# Side-chain replacements in a minibinder against ribosomal RNA large subunit methyltransferase H

The target is ribosomal RNA large subunit methyltransferase H.

Target sequence: MRINLIAIGKKMPDWITHGIEHYKKQLPKNYNFTITVLESQNRKSISAENTKNLEEKLILDAASGSTLLIAFDELGKQQSSKELSKSIEKWQLEGESVAMIIGGADGLSSELKQKCNLIWSLSNLTLTHSMARLLLVEQLYRGHSLMTNHPYHRS

Starting binder sequence: SSEAEREEARRERRVRLLAKYFKEIKSLRQIFKLIRKAFERGVDEETITAAWNARKKARAENPEAFSEEEEEGGGKFSDAEIDKLADILAQ

Predicted structure:
């Protein structure tokens, strides 16, 4: 199994970067977890729609070795930590190569979401793209904690 | 008036309290537990960022108060104490 988080935008608040590392270092080595950060295409001379189309091309290139594409979108299906835990177990058994995709400030294009196998949601709260990354890595850790019966998932 | 003034005072209180908590909680594990709980209770990213920057400044000014061993440890606060801090922030 491999899990690659593909995210748009290199600039984040320092505490988000620290939080991501805090949870990432606690993930099992056999997740082969990686984070691929792509440059935002947001420029004052191009529209939000053109920005998303340029970012789609970068995202699909970064995901070109993955067998399962999961788009994270506010309107996607929300997953419980237990449901995520079961998905991770299945991916381990099947040797899945998972790309988890978080868009930039303008979100993901409709065309990209249509090319993804799954469209999920992290929360019913409105999230910045930076906070979405932190919560995603935290949810992976919570899913792991449930499989190992670790006390973290109960907090 | 006073609604805008009360909202500003509440935001300033949240930054001040959270910055205090980030300096008192030695464990990064417990700091990120508090951050998650604060966010769930409506504390915004800008407030968390301001409080974290205050912690960074305190660490730079007095590095001896910030032990790496304590930062990587499990911490001295109970889960119930972290919950109470988050509830206080939400008020």

Nothing here rests on a binding measurement; the structures and the outcomes are all predictions.

## Helix 4 and the margins of the interface

The first variant carries D79Q in binder helix 4, and the replacement is predicted to be neutral. The aspartate only grazes target S155, at the end of the target chain, whereas the longer, uncharged glutamine rests against it. That closer approach brings no evident advantage, so the starting design remains the running best.

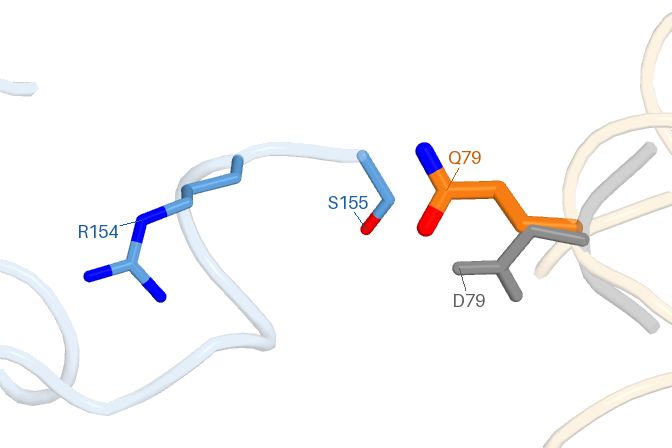
D79Q beside target R154 and S155, with the old side chain in gray, the new one in orange and target residues in blue. Only one of the repeated predictions is pictured each time, with dashes for its possible hydrogen bonds; the description keeps to bonds found in a majority of the models.

Q30N/F77Y, which shortens an amide in helix 2 and adds a hydroxyl to a ring in a loop, is predicted to bind better. Neither position has a lasting contact with the target before or after, so the contacts do not explain the gain, and neither replacement can be credited alone. Both are carried forward in the new running best.

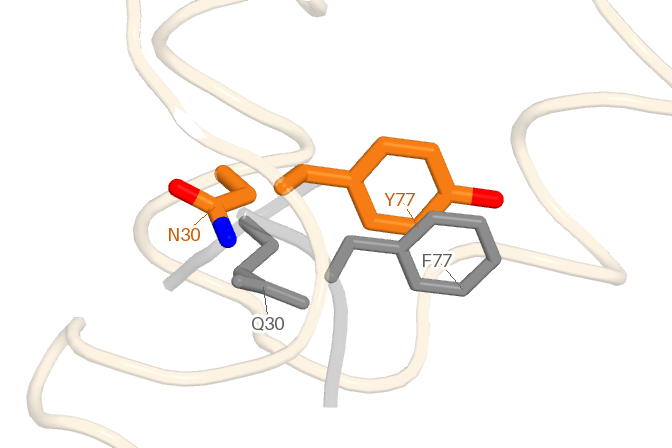
Q30N/F77Y, with no target residue near enough to be drawn.

## Helices 2 and 3 against the target helix bearing W15 and H22

F32R, in helix 2, is predicted to bind much more weakly. The phenylalanine lies across target H18, G19, H22 and Y23, where the glycine plausibly leaves room for a flat ring. Arginine keeps only H22. Elsewhere, binder W52 loses target H18, while binder E45 picks up target I16 and M131 and binder T49 picks up target P13. This suggests that the binder shifts around a charged group poorly suited to the site. F32 stays.

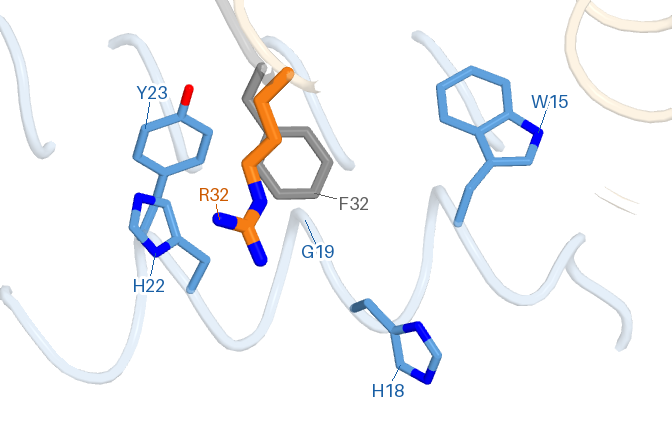
F32R among target W15, H18, G19, H22 and Y23.

In helix 3, T49W is predicted to be strongly deleterious. The threonine sits against target W15 and hydrogen-bonds to it; with tryptophan, the binder cannot be placed reliably on the target. The likely difficulty is that a bulky indole both removes the hydroxyl and crowds the target's own tryptophan. The running best keeps T49.

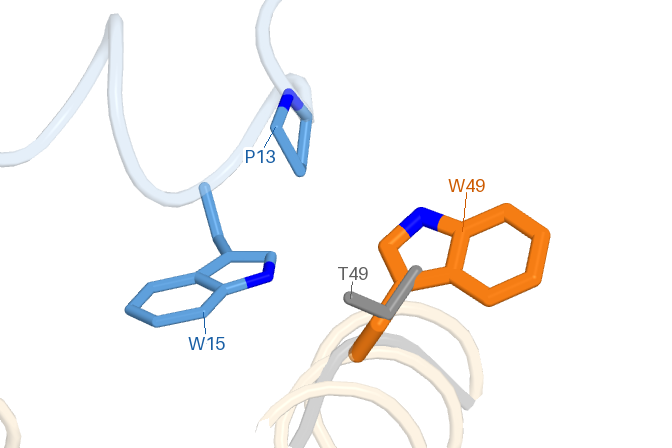
T49W next to target P13 and W15.

The pair F32R/E45Q is expected to reduce affinity greatly. In the running best, F32 covers the patch around target G19, and E45 in helix 3 touches target P13 and W15 and hydrogen-bonds to target T128. The variant has no dependable binding geometry and is dropped. Since F32R alone is already very damaging, we learn little about E45Q.

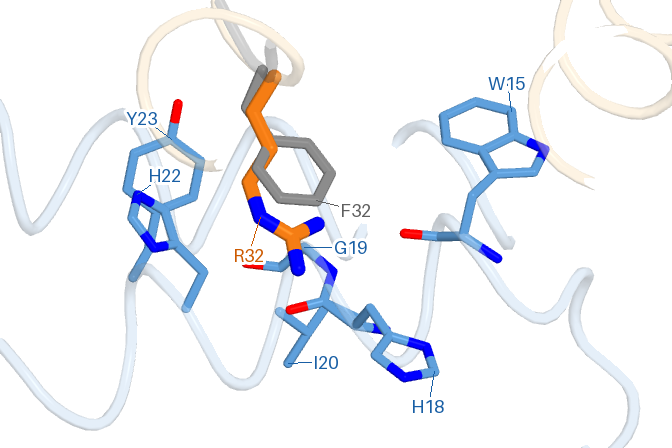
F32R, with the variant laid onto the earlier design's pose, beside target W15, H18, G19, I20, H22 and Y23.

R55K exchanges one positive side chain for another in helix 3 and is predicted to strengthen binding. Neither residue engages the target steadily, but binder E45 gains packing against target I16. A small adjustment of the helix could be responsible, though the link is indirect and uncertain. K55 joins the running best.

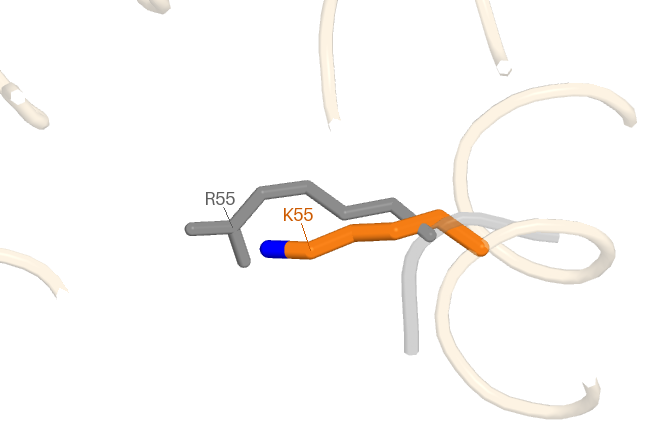
R55K, with no target residue within drawing range.

With L28K in helix 2, the design is predicted to bind more tightly. Leucine and lysine both just brush target H22, so no new contact accounts for the result. One possibility is that this rim position is largely exposed and is better off without a large hydrophobic group. The variant becomes the running best.

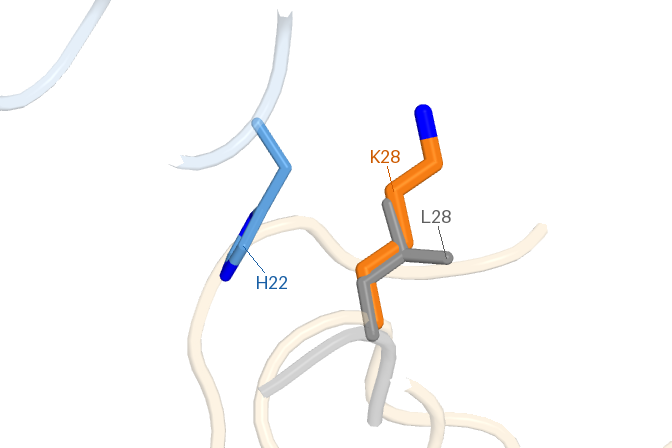
L28K near target H22.

F32Y/E45F is predicted to bind far worse, and is set aside. Beforehand, binder F32 fits against target H18, G19, H22 and Y23, while binder E45 lies against target W15 and T128 and hydrogen-bonds to the threonine. Afterwards, no trustworthy arrangement of the complex emerges. The tyrosine hydroxyl may lack room, and phenylalanine cannot supply the glutamate's hydrogen bond, but the two effects cannot be separated.

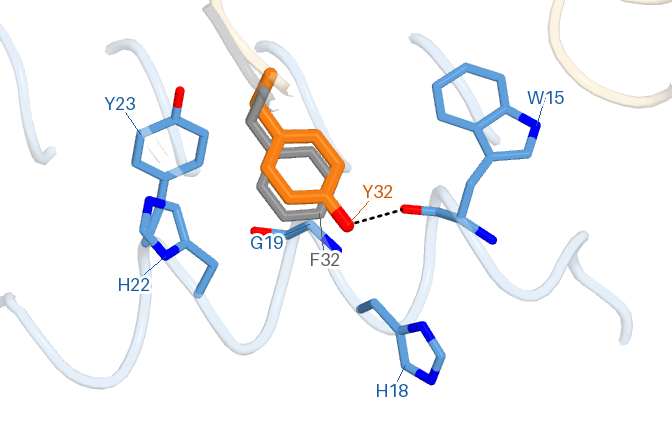
F32Y with target W15, H18, G19, H22 and Y23.

K26G, in the loop leading into helix 2, is predicted to leave binding about the same. The position makes no persistent target contact with either residue, which fits with the whole side chain being dispensable for the interface. The running best retains the lysine.

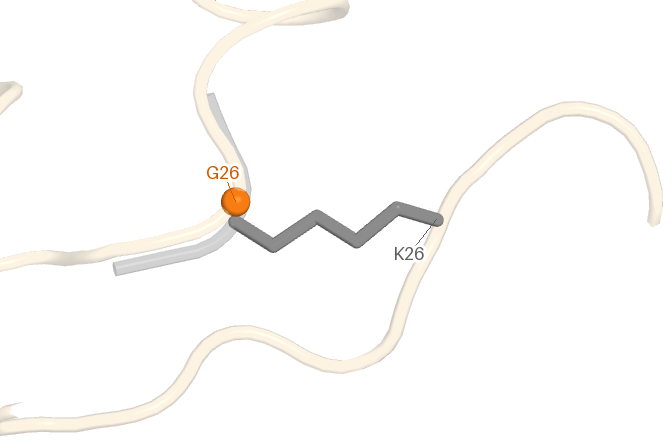
K26G, with no target residue close enough to show.

Combining K28A with I48Y is predicted to weaken binding severely. The alanine settles against target H22, which the lysine hardly reaches, and the tyrosine in helix 3 contacts target W15 as the isoleucine does. Binder K33 even gains contact with target S155, so lost contacts do not explain the result. A larger, more polar ring may fit badly beside W15, but neither replacement is tested alone. Neither is kept.

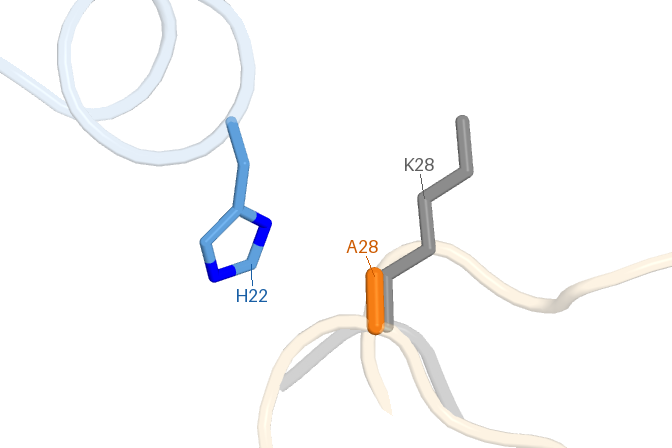
K28A beside target H22.

## Along helix 2 and out to the periphery

F39E, further along helix 2, is predicted to be highly deleterious. The phenylalanine rests on a hydrophobic patch formed by target L125, L127 and M131, and the glutamate variant cannot be docked with confidence. Putting a carboxylate there would presumably strip away its water without offering a compensating charge, besides giving up the ring's packing. F39 remains.

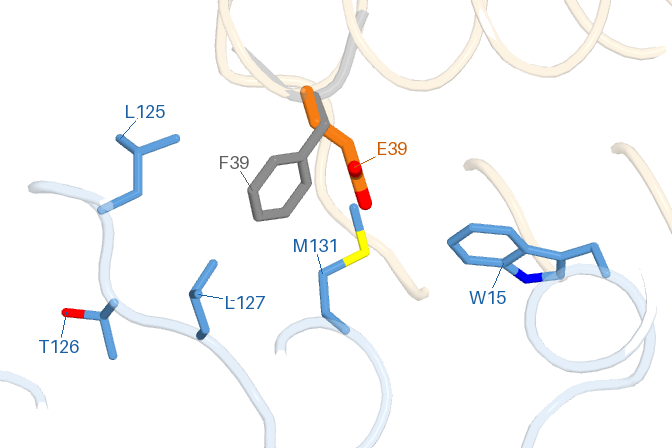
F39E, with the variant laid onto the earlier design's pose, near target W15, L125, T126, L127 and M131.

In helix 4, D83A is predicted to be neutral. Neither aspartate nor alanine holds a contact with the target, so this negative charge appears to matter little to the interface. The running best is unchanged.

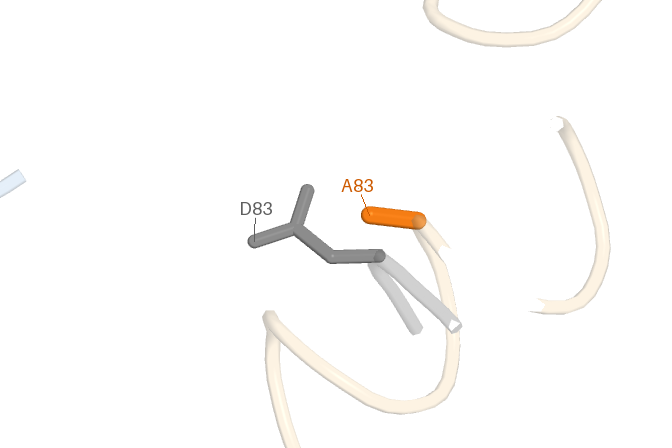
D83A, with no target residue near enough to appear.

R29I, in helix 2, is expected to reduce affinity. The arginine makes glancing contact with target H22 and H150, while the isoleucine packs against target Y152 instead. The new packing apparently fails to make up for losing a long, charged side chain, and an added contact between binder K33 and target S155 does not rescue it. R29 stays.

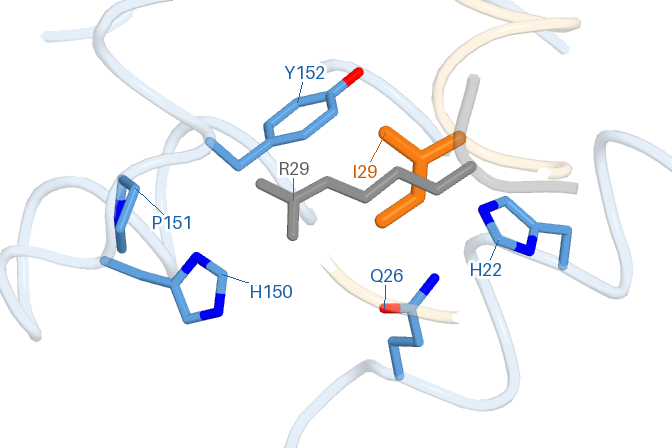
R29I among target H22, Q26, H150, P151 and Y152.

Little change in binding is predicted for E72Q/D79P. In the binder loop, position 72 loses its faint contact with target Q26, and in helix 4 the proline lies against target S155, as the aspartate does in the running best. Binder E71 also loses its hydrogen bond to target H22, which suggests that these loop contacts contribute little. The pair is not adopted.

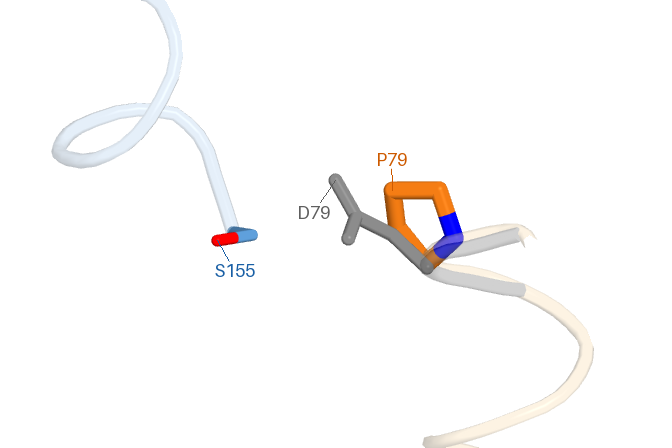
D79P next to target S155.

E72D keeps the loop's charge on a shorter side chain and is predicted to be neutral. The light touch on target Q26 disappears again, while binder K33 comes to rest on target S155. Reaching Q26 seems unimportant, and the running best stays as it is.

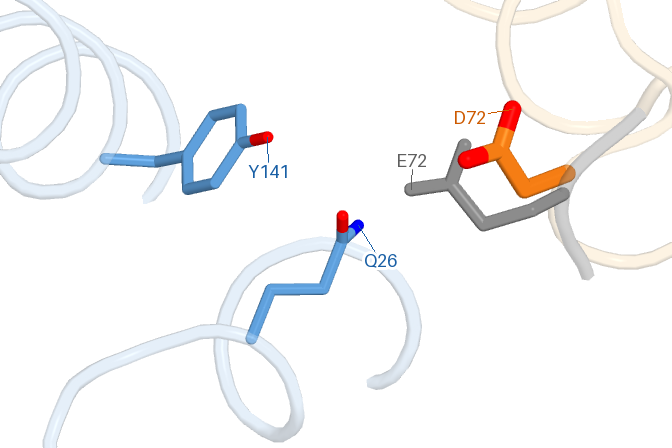
E72D with target Q26 and Y141.

Back in helix 2, R29L is predicted to bind worse and is not kept. Like isoleucine, leucine trades the marginal contacts with target H22 and H150 for packing on target Y152. Leucine is comfortable in a helix, so isoleucine's branching near the backbone cannot explain both results. More likely, this fairly polar edge prefers the charge or reach of arginine to an aliphatic group.

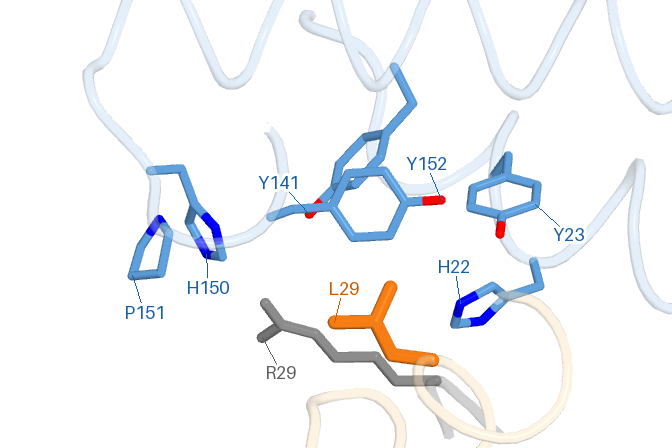
R29L among target H22, Y23, Y141, H150, P151 and Y152.

F39Y is expected to leave affinity essentially unchanged. Tyrosine preserves the packing on target L125, L127 and M131 and adds a hydrogen bond to the backbone of target T126. That bond may only repay the cost of taking the hydroxyl out of water. Taken with F39E, this points to the aromatic ring as the useful feature. The running best keeps phenylalanine.

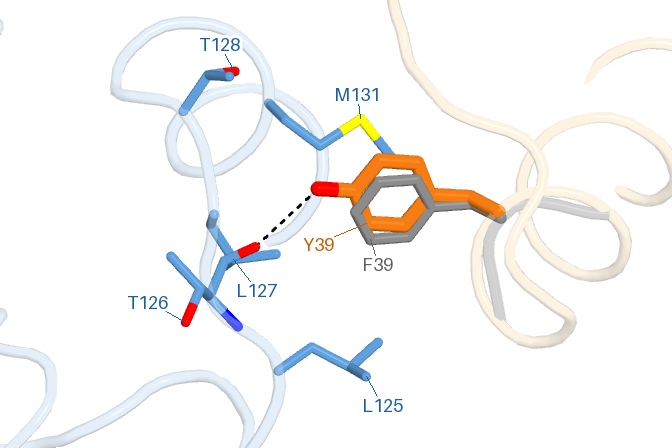
F39Y against target L125, T126, L127, T128 and M131.

Y21F/K28P is predicted to be neutral. Position 21 in helix 1 has no steady contact either way, and the proline skims target H22 much as the lysine does. Binder E71 loses its hydrogen bond to target H22 and its packing on target K25 at no apparent net cost. Unless the replacements offset each other, position 28 does not need a positive charge. Neither is carried forward.

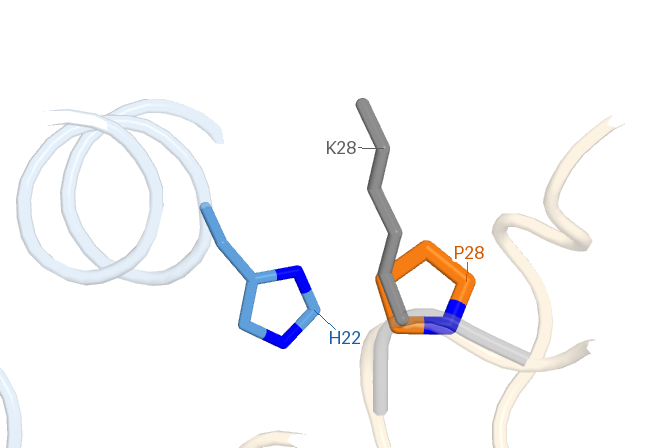
K28P near target H22.

## The interface as a whole

The overall best design carries L28K/Q30N/R55K/F77Y and is predicted to bind far better than the starting design, with a confidently modelled interface.

Final binder sequence: SSEAEREEARRERRVRLLAKYFKEIKSKRNIFKLIRKAFERGVDEETITAAWNAKKKARAENPEAFSEEEEEGGGKYSDAEIDKLADILAQ

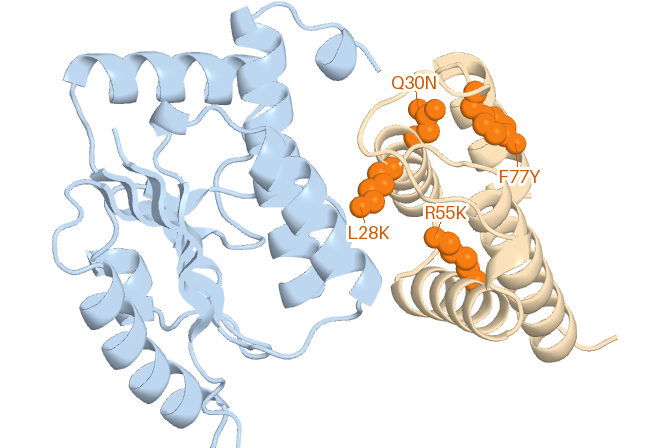
The whole final complex, with the target in pale blue, the binder in pale orange and the side chains that differ from the start as orange spheres.

The predictions favor aromatic anchors on binder helix 2: phenylalanine at 32, over target H18, G19, H22 and Y23, and phenylalanine or tyrosine at 39, on target L125, L127 and M131. Target W15 is surrounded by binder I35, E45, I48, T49 and W52, and a small hydrogen-bonding residue appears to suit position 49. Keeping I48, and E45 with its hydrogen bond to target T128, is prudent, although both are changed only alongside other replacements.

Around this core, the model shows salt bridges from binder R36 to target E138 and from binder K56 to target D14, with binder K33 lying on target Y152; no variant tests these. Binder E71 pairs with target K25 and binder D79 touches target S155, in a periphery that tolerates change. The predicted gains all come from positions with little or no direct contact, for reasons that remain uncertain.

The predictions therefore favor preserving the core, keeping arginine at binder position 29 and varying the surrounding surface. They argue against charged replacements for the aromatic anchors, bulky new rings beside target W15, and large aliphatic side chains at binder positions 28 and 29.